The target is the stress-response A/B barrel domain-containing protein from Acrasis kona.

Target sequence: MKFVLYLLLLCAAALCVERGQLQHIVLFKYKETTTQDQKFKMMKGLVNLKDRCTKPDGKKYILAASAGLQNSGEKFDKGLEQGFVLTFSNSYDRDYFVGLNKTAPYDRVHQDYIKEVSQLVSDVLVFDFNVLLN

Starting antibody Fv, numbered sequentially along each chain: VH: EVKLVESGGGLVKPGGSLKLSCAASGFDFSKYVMSWVRQTPEKRLEWVVSIAGPRRIDYLDSVKGRFTVSRDNARNILYLQMTSLRSEDTAMYFCARAKFLAFYPGLDFEVWGAGTSVTVSS VL: DVLMTQTPLSLPVSLGDQASISCRSSQTLSEDDDNPDLDWFLQKPGQSPKLLIYKVSNRESGVPDRFSGSGSGTDFTLKISRVEAEDLGVYYCFQSEEFPPTFGGGTKLEIK

The predicted pose of the binder on its target:
């Protein structure tokens, strides 16, 4: 029983991210005028999109969302302060989320978030990849 | 100190080609959506194309397939390659920069060049 | 495409008057946001357009407080509380909320 439980915990940890899923990484740097309360609101707001964002049929599609503060001392952070990882099943769900093409269906809840945070940040990095190795 | 300078306009016959350039200075060019906006002889303003990056380009339908936008972020230059030109492409072409970082979905053209004139005439 | 209709086409005023320019969209620009990407530009003779108001009501840096924008849904207004000679020119509204981005036809502010 204990051995099976340890295997299940290891399998669950190994299956948090699956091959073929898309990882959407977002890093923010804020303007000097942005307050700590605003920074926290934006951090919580992006993670909360997992629960608020739906496709037109009402189904949730963000598989995971996590956030945190930059804490590396290696001096390669480039001044970016907050980090986020969002997981999607595929590139079509990511494309719906980011809404680069306004002629296709897109997530207006996410667009409203972007309009708000864009006024507070001085820099953004976005890096997407499909999981090839796990 | 933020500045946009267009060049490459001229007189061309229908079916001809021109390449416009816009030299940018005074800001971090690579972080902004850049656009071409044209003004017809009747003073109507028309958005033509916007580029954030190689996979984030949007064209006005009537120029799609005939116009190609590109940018050189190392040299801070925006380009517009125009081919198969028609009389209705006659306009003053402005280079414009968005107000917000490219992450923002709106355009809100904060910075404009003085424009370069394109005349398509037989 | 979202059609942006400006009225009036020409607005003759005396200096010191209040001026009001209307911009109507053919569809609601944002059902959930009272701050759609609806901008106002002024183009003075021989110049490129200059941003006056962005996102309905926000004044661009350096724009005098006699300019104000308002509106929602399909109806948007630019007001000038006391027209000065430097305010003369053509005013354009512009939306980048819906694709494709579209300009209004312009309103010429001119002296009576």
């Amino acid at each position: 029983m204990k051995f099976v439980l340890y295997l299940l915990l290891l399998c669950a940890a190994a299956l948090c991210v699956e091959r073929g899923q898309l990882q959407h990484i977002v890093l923010f740097k804020y303007k000097e005028t942005t307050t700590q309360d605003q920074k926290f609101k934006m951090m919580k707001g992006l993670v909360n999109l997992k629960d608020r964002c739906t496709k037109p049929d009402g189904k949730k599609y963000i598989l995971a969302a996590s956030a945190g503060l930059q804490n590396s001392g290696e001096k390669f952070d480039k001044g970016l302060e907050q980090g986020f990882v969002l997981t999607f099943s595929n590139s079509y769900d990511r494309d719906y989320f980011v809404g680069l093409n306004k002629t296709a269906p897109y997530d207006r809840v996410h667009q409203d978030y972007i309009k708000e945070v864009s006024q507070l940040v001085s820099d953004v990095l976005v890096f997407d990849f499909n999981v090839l190795l796990n | 100190e933020v500045k946009l300078v267009e060049s490459g306009g001229g007189l061309v016959k229908p079916g001809g080609s021109l390449k416009l350039s816009c030299a940018a200075s005074g800001f971090d060019f690579s972080k902004y959506v850049m656009s071409w906006v044209r003004q017809t002889p009747e003073k109507r303003l028309e958005w033509v194309v916007s580029i954030a990056g190689p996979r984030r380009i949007d064209y006005l339908d009537s120029v799609k397939g005939r116009f190609t936008v590109s940018r050189d972020n190392a040299r801070n230059i925006l380009y517009l390659q125009m081919t198969s030109l028609r009389s209705e492409d006659t306009a003053m072409y402005f280079c414009a920069r968005a107000k917000f970082l490219a992450f923002y979905p709106g355009l809100d053209f904060e910075v404009w060049g003085a424009g370069t004139s394109v005349t398509v005439s037989s | 495409d979202v059609l942006m209709t400006q009225t009036p086409l020409s607005l003759p005023v005396s200096l010191g008057d209040q001026a009001s320019i209307s911009c109507r969209s053919s569809q609601t620009l944002s059902e959930d946001d009272d701050n759609p990407d609806l901008d106002w530009f002024l183009q003075k003779p021989g110049q490129s357009p200059k941003l006056l108001i962005y996102k309905v009501s926000n004044r661009e840096s350096g724009v005098p407080d006699r300019f104000s924008g308002s509106g929602s849904g399909t109806d948007f207004t630019l007001k000038i509380s006391r027209v000065e000679a430097e305010d003369l020119g053509v005013y354009y509204c512009f939306q980048s909320e819906e694709f494709p981005p579209t300009f209004g036809g312009g309103t010429k502010l001119e002296i009576k």

Every structure and binding outcome here comes from computation, not experiment.

## Step 1

Heavy-chain Y104→K + light-chain E98→S replaces a tyrosine resting on target K115 and S118 and a glutamate salt-bridged to target R108. The predicted result is a large regression from the starting design, which remains the incumbent. No reliable complex emerges, and either lost contact could be responsible.

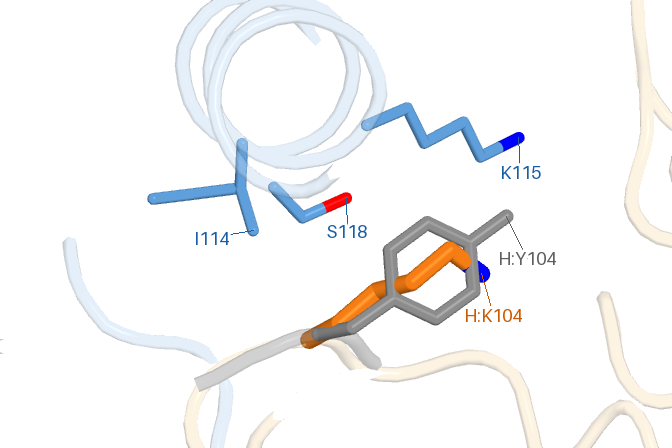
Heavy-chain Y104→K near target I114, K115 and S118, with the old side chain gray, the new one orange and target residues blue. The close-ups each come from a single predicted structure, whose polar contacts are dashed; a bond that most other predictions lack is treated as absent in the text.

## Step 2

Heavy-chain Y104→L + light-chain F99→I replaces the same tyrosine and a phenylalanine lying against target K102 and T103. This variant is a far weaker predicted binder and is discarded. Its placement is uncertain. Both replacements are hydrophobic, so shape may matter at one or both sites.

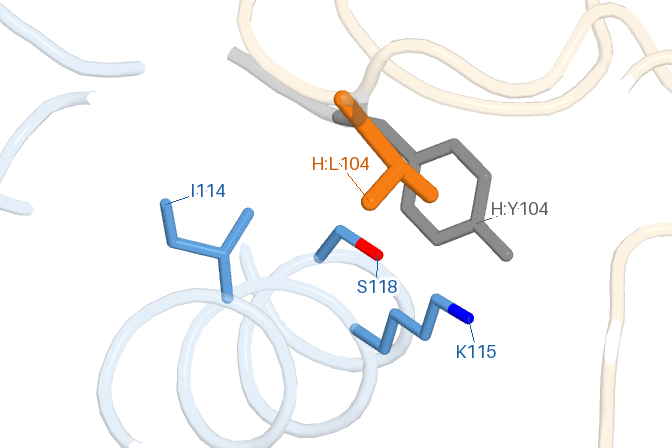
Heavy-chain Y104→L near target I114, K115 and S118.

## Step 3

Heavy-chain R56→K + light-chain D37→S changes an arginine touching target L100 and an aspartate paired with target K115. Modelled recognition is poorer, and the incumbent stays.

The lysine still touches target L100 and hydrogen-bonds to its backbone, while the serine makes no lasting contact. The lost salt bridge is a plausible cause, though neither mutation is tested alone.

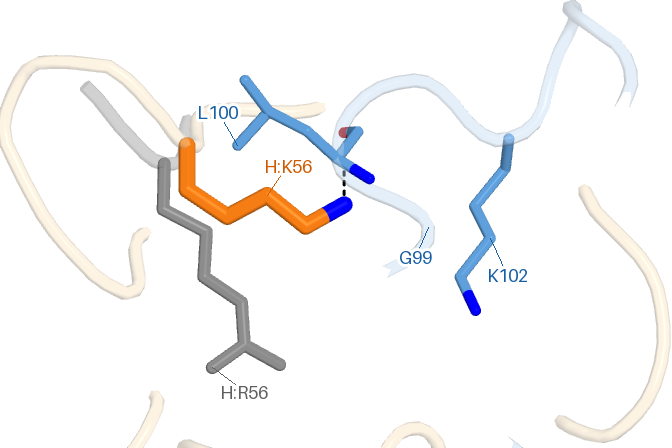
Heavy-chain R56→K near target G99, L100 and K102.

## Step 4

Light-chain D33→S removes a carboxylate that pairs with target K115 but sits near the acidic target D112. Predicted affinity stays about where it was, and the mutation is not kept. The serine only grazes D112, so lost attraction and relieved repulsion may cancel.

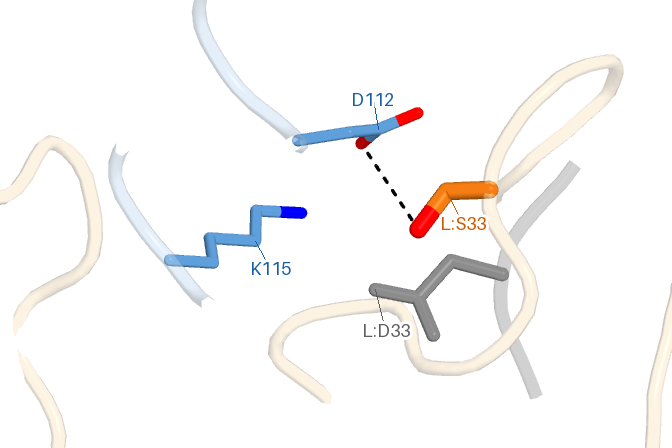
Light-chain D33→S beside target D112 and K115.

## Step 5

Heavy-chain F103→I replaces a ring nestled against target F28, I114, V117 and V124. The prediction is essentially no change from the incumbent, which stands. Isoleucine contacts target I114, S118 and V124, suggesting that this largely hydrophobic patch does not require an aromatic partner.

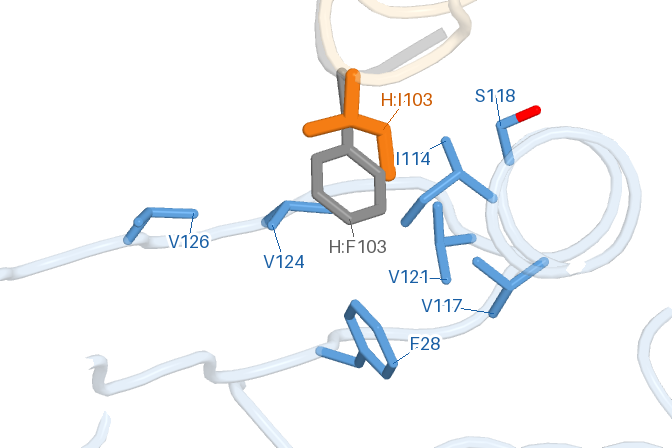
Heavy-chain F103→I among target F28, I114, V117, S118 and V124.

## Step 6

Heavy-chain F103→R replaces the same ring with arginine. The variant is a much weaker predicted binder and is dropped. No dependable binding mode is found, probably because a charge is costly to bury among nonpolar side chains.

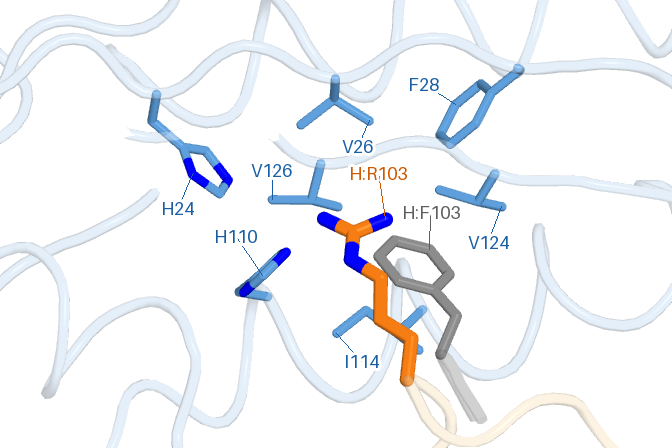
Heavy-chain F103→R among target H24, F28, H110, I114 and V124.

## Step 7

Heavy-chain G53→S + P105→L changes a glycine with no stable target contact and a proline lying against target Q111, I114 and K115. Predicted recognition is far better, and this variant becomes the incumbent.

The serine also lacks a steady partner, while the leucine meets target N101. Heavy-chain F100 gains target S118, and heavy-chain F103 exchanges target F28 for S118 and V121. Releasing proline's backbone constraint may let CDR-H3 settle more favorably, but the two mutations' effects cannot be separated.

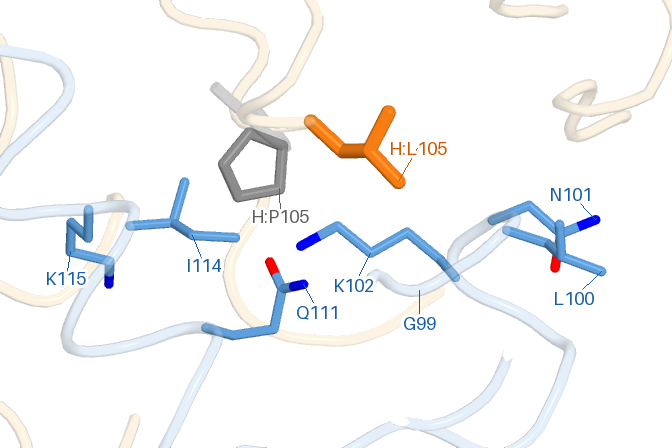
Heavy-chain P105→L near target N101, Q111, I114 and K115.

## Step 8

Heavy-chain Y104→I + L105→E replaces the tyrosine, now against target I114, K115 and S118, and the leucine touching target N101. Predicted affinity falls sharply, and the pair is rejected. No trustworthy complex results. Lost ring packing, a partly buried charge or both could explain this.

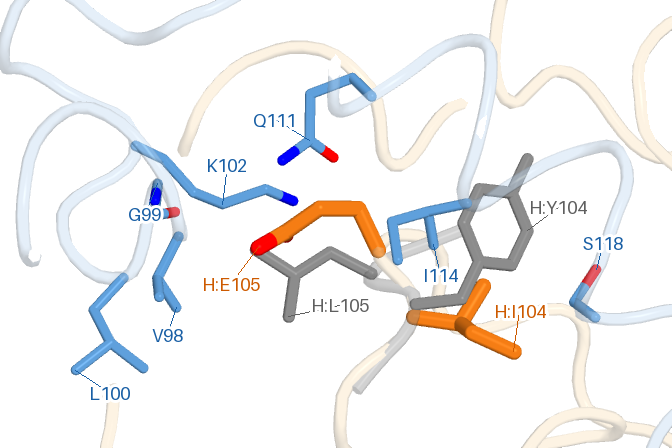
Heavy-chain Y104→I + L105→E near target L100, K102, I114 and S118.

## Step 9

Heavy-chain D58→R + F100→I changes two loops. The aspartate touches target N101 and K102, hydrogen-bonding to the latter's backbone, and the phenylalanine covers target S118 and Q119. The computed result is a large regression, so the incumbent holds. The antibody cannot be placed reliably. Arginine may fit the aspartate's site poorly, or isoleucine may cover less surface than the ring.

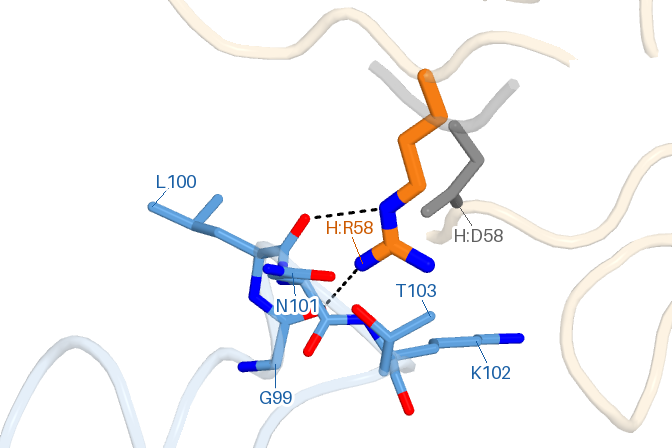
Heavy-chain D58→R beside target N101, K102 and T103.

## Step 10

Heavy-chain F100→G + light-chain D33→S removes the ring on target S118 and Q119 and a salt bridge to target K115. The variant is expected to bind far more weakly and is set aside.

Neither new residue holds a target contact. Because light-chain D33→S alone is roughly neutral in the starting design, the phenylalanine's loss is the likelier cause.

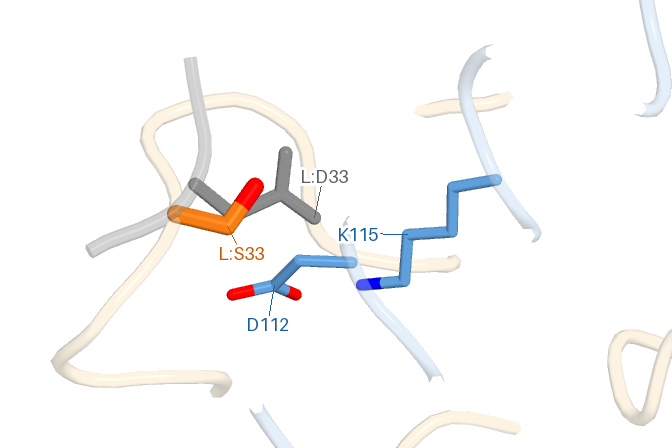
Light-chain D33→S near target D112 and K115.

## Step 11

Light-chain S30→N lengthens a CDR-L1 residue that has no persistent target contact. Modelled recognition is better, and the mutation joins the incumbent. Asparagine hydrogen-bonds to target D112. Its amide probably reaches a carboxylate that serine cannot, without adding negative charge.

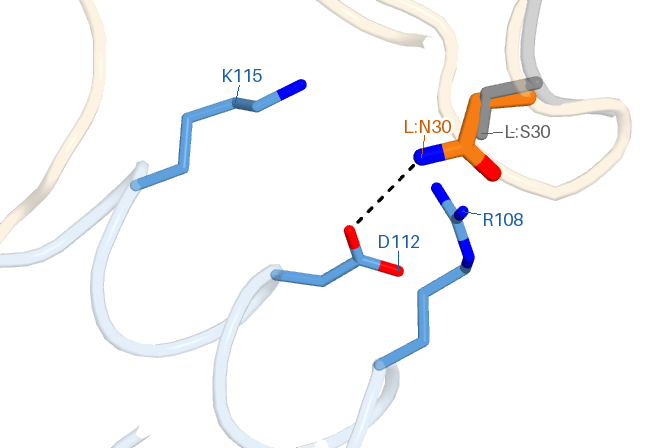
Light-chain S30→N near target R108, D112 and K115.

## Step 12

Heavy-chain R56→D + L101→F replaces an arginine hydrogen-bonded to the backbone of target G99 and L100, and a leucine touching target D123. Predicted affinity falls, and neither mutation is kept.

The phenylalanine contacts target S122 and D123. The new aspartate and heavy-chain D58 both form salt bridges with target K102, but heavy-chain positions 56 to 58 lose backbone-mediated hydrogen bonds to that target loop. Those bonds may be worth more than the new charge pairs.

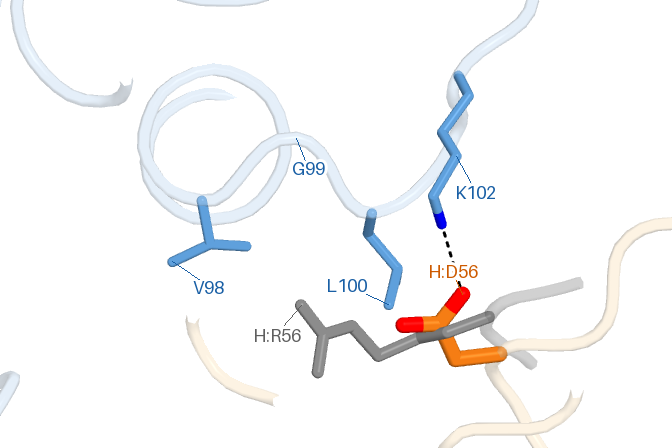
Heavy-chain R56→D near target V98, G99, L100 and K102.

## Step 13

Heavy-chain R55→G + Y104→A removes a positive charge near target R94 and the ring on target I114, K115 and S118. The prediction is a regression from the incumbent, which is retained.

Glycine has no steady partner, alanine only brushes target I114 and S118, and the light-chain N35 backbone loses its hydrogen bond to target K115. These losses may outweigh any relief of repulsion.

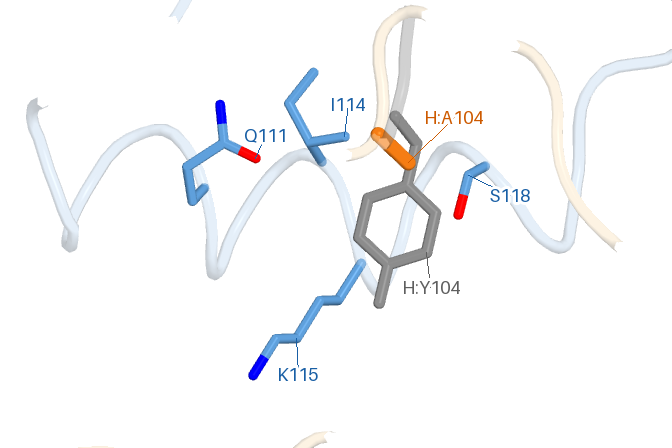
Heavy-chain Y104→A near target Q111, I114, K115 and S118.

## Step 14

Heavy-chain D58→N + F100→G changes an aspartate now hydrogen-bonded to target K102 and T103, and the ring on target S118 and Q119. This variant is a far weaker predicted binder and is not adopted.

Asparagine retains only the contact with target N101, glycine keeps none, and heavy-chain R56 and I57 lose hydrogen bonding. As in step 10, the missing ring is a likely contributor, though the disturbed polar network may also matter.

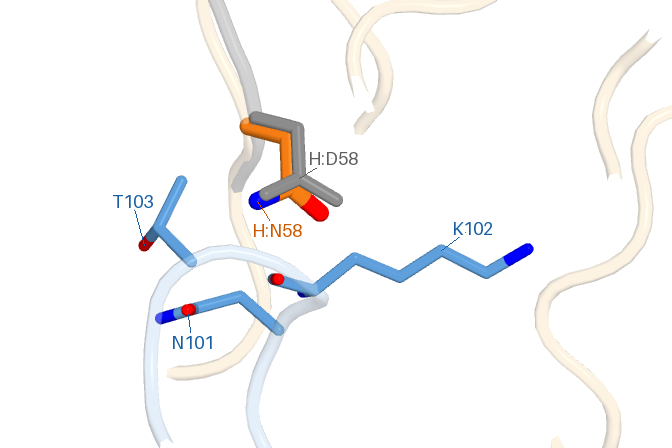
Heavy-chain D58→N beside target N101, K102 and T103.

## Final design and target preferences

The best design carries heavy-chain G53→S + P105→L and light-chain S30→N. It is predicted to bind far better than the start, with a confidently modelled interface.

Final sequence: VH: EVKLVESGGGLVKPGGSLKLSCAASGFDFSKYVMSWVRQTPEKRLEWVVSIASPRRIDYLDSVKGRFTVSRDNARNILYLQMTSLRSEDTAMYFCARAKFLAFYLGLDFEVWGAGTSVTVSS VL: DVLMTQTPLSLPVSLGDQASISCRSSQTLNEDDDNPDLDWFLQKPGQSPKLLIYKVSNRESGVPDRFSGSGSGTDFTLKISRVEAEDLGVYYCFQSEEFPPTFGGGTKLEIK

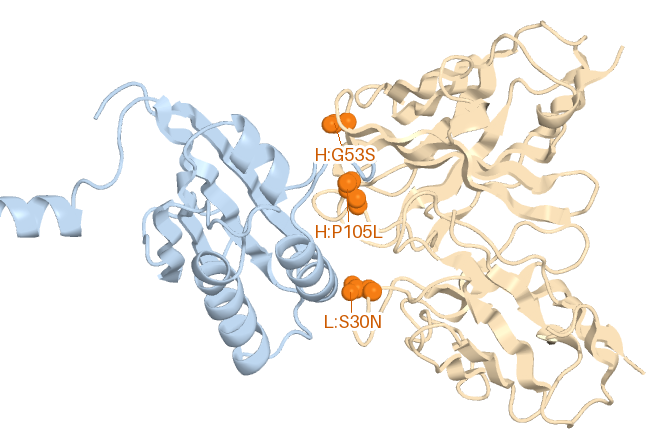
The final complex, with the target pale blue, the binder pale orange and side chains that differ from the start as orange spheres.

The predictions favor a hydrophobic CDR-H3 against target I114 to V124. That means aromatic rings at heavy-chain 100 and 104, phenylalanine or isoleucine at 103, and, toward target N101, leucine at heavy-chain 105, introduced together with serine at 53.

Around this core, they favor heavy-chain R56 and D58 hydrogen-bonding to the target's G99 to T103 loop, with light-chain F99 resting against it. Light-chain D37, E97 and E98 supply acidic partners for target R108 and K115, while the neutral amide of light-chain N30 suits target D112.

The clearest mutation to avoid is arginine at heavy-chain 103. The predictions also disfavor removing the heavy-chain F100 or Y104 rings, disrupting the CDR-H2 hydrogen bonds, or neutralizing light-chain D37 or E98, although these cautions rest on paired mutations.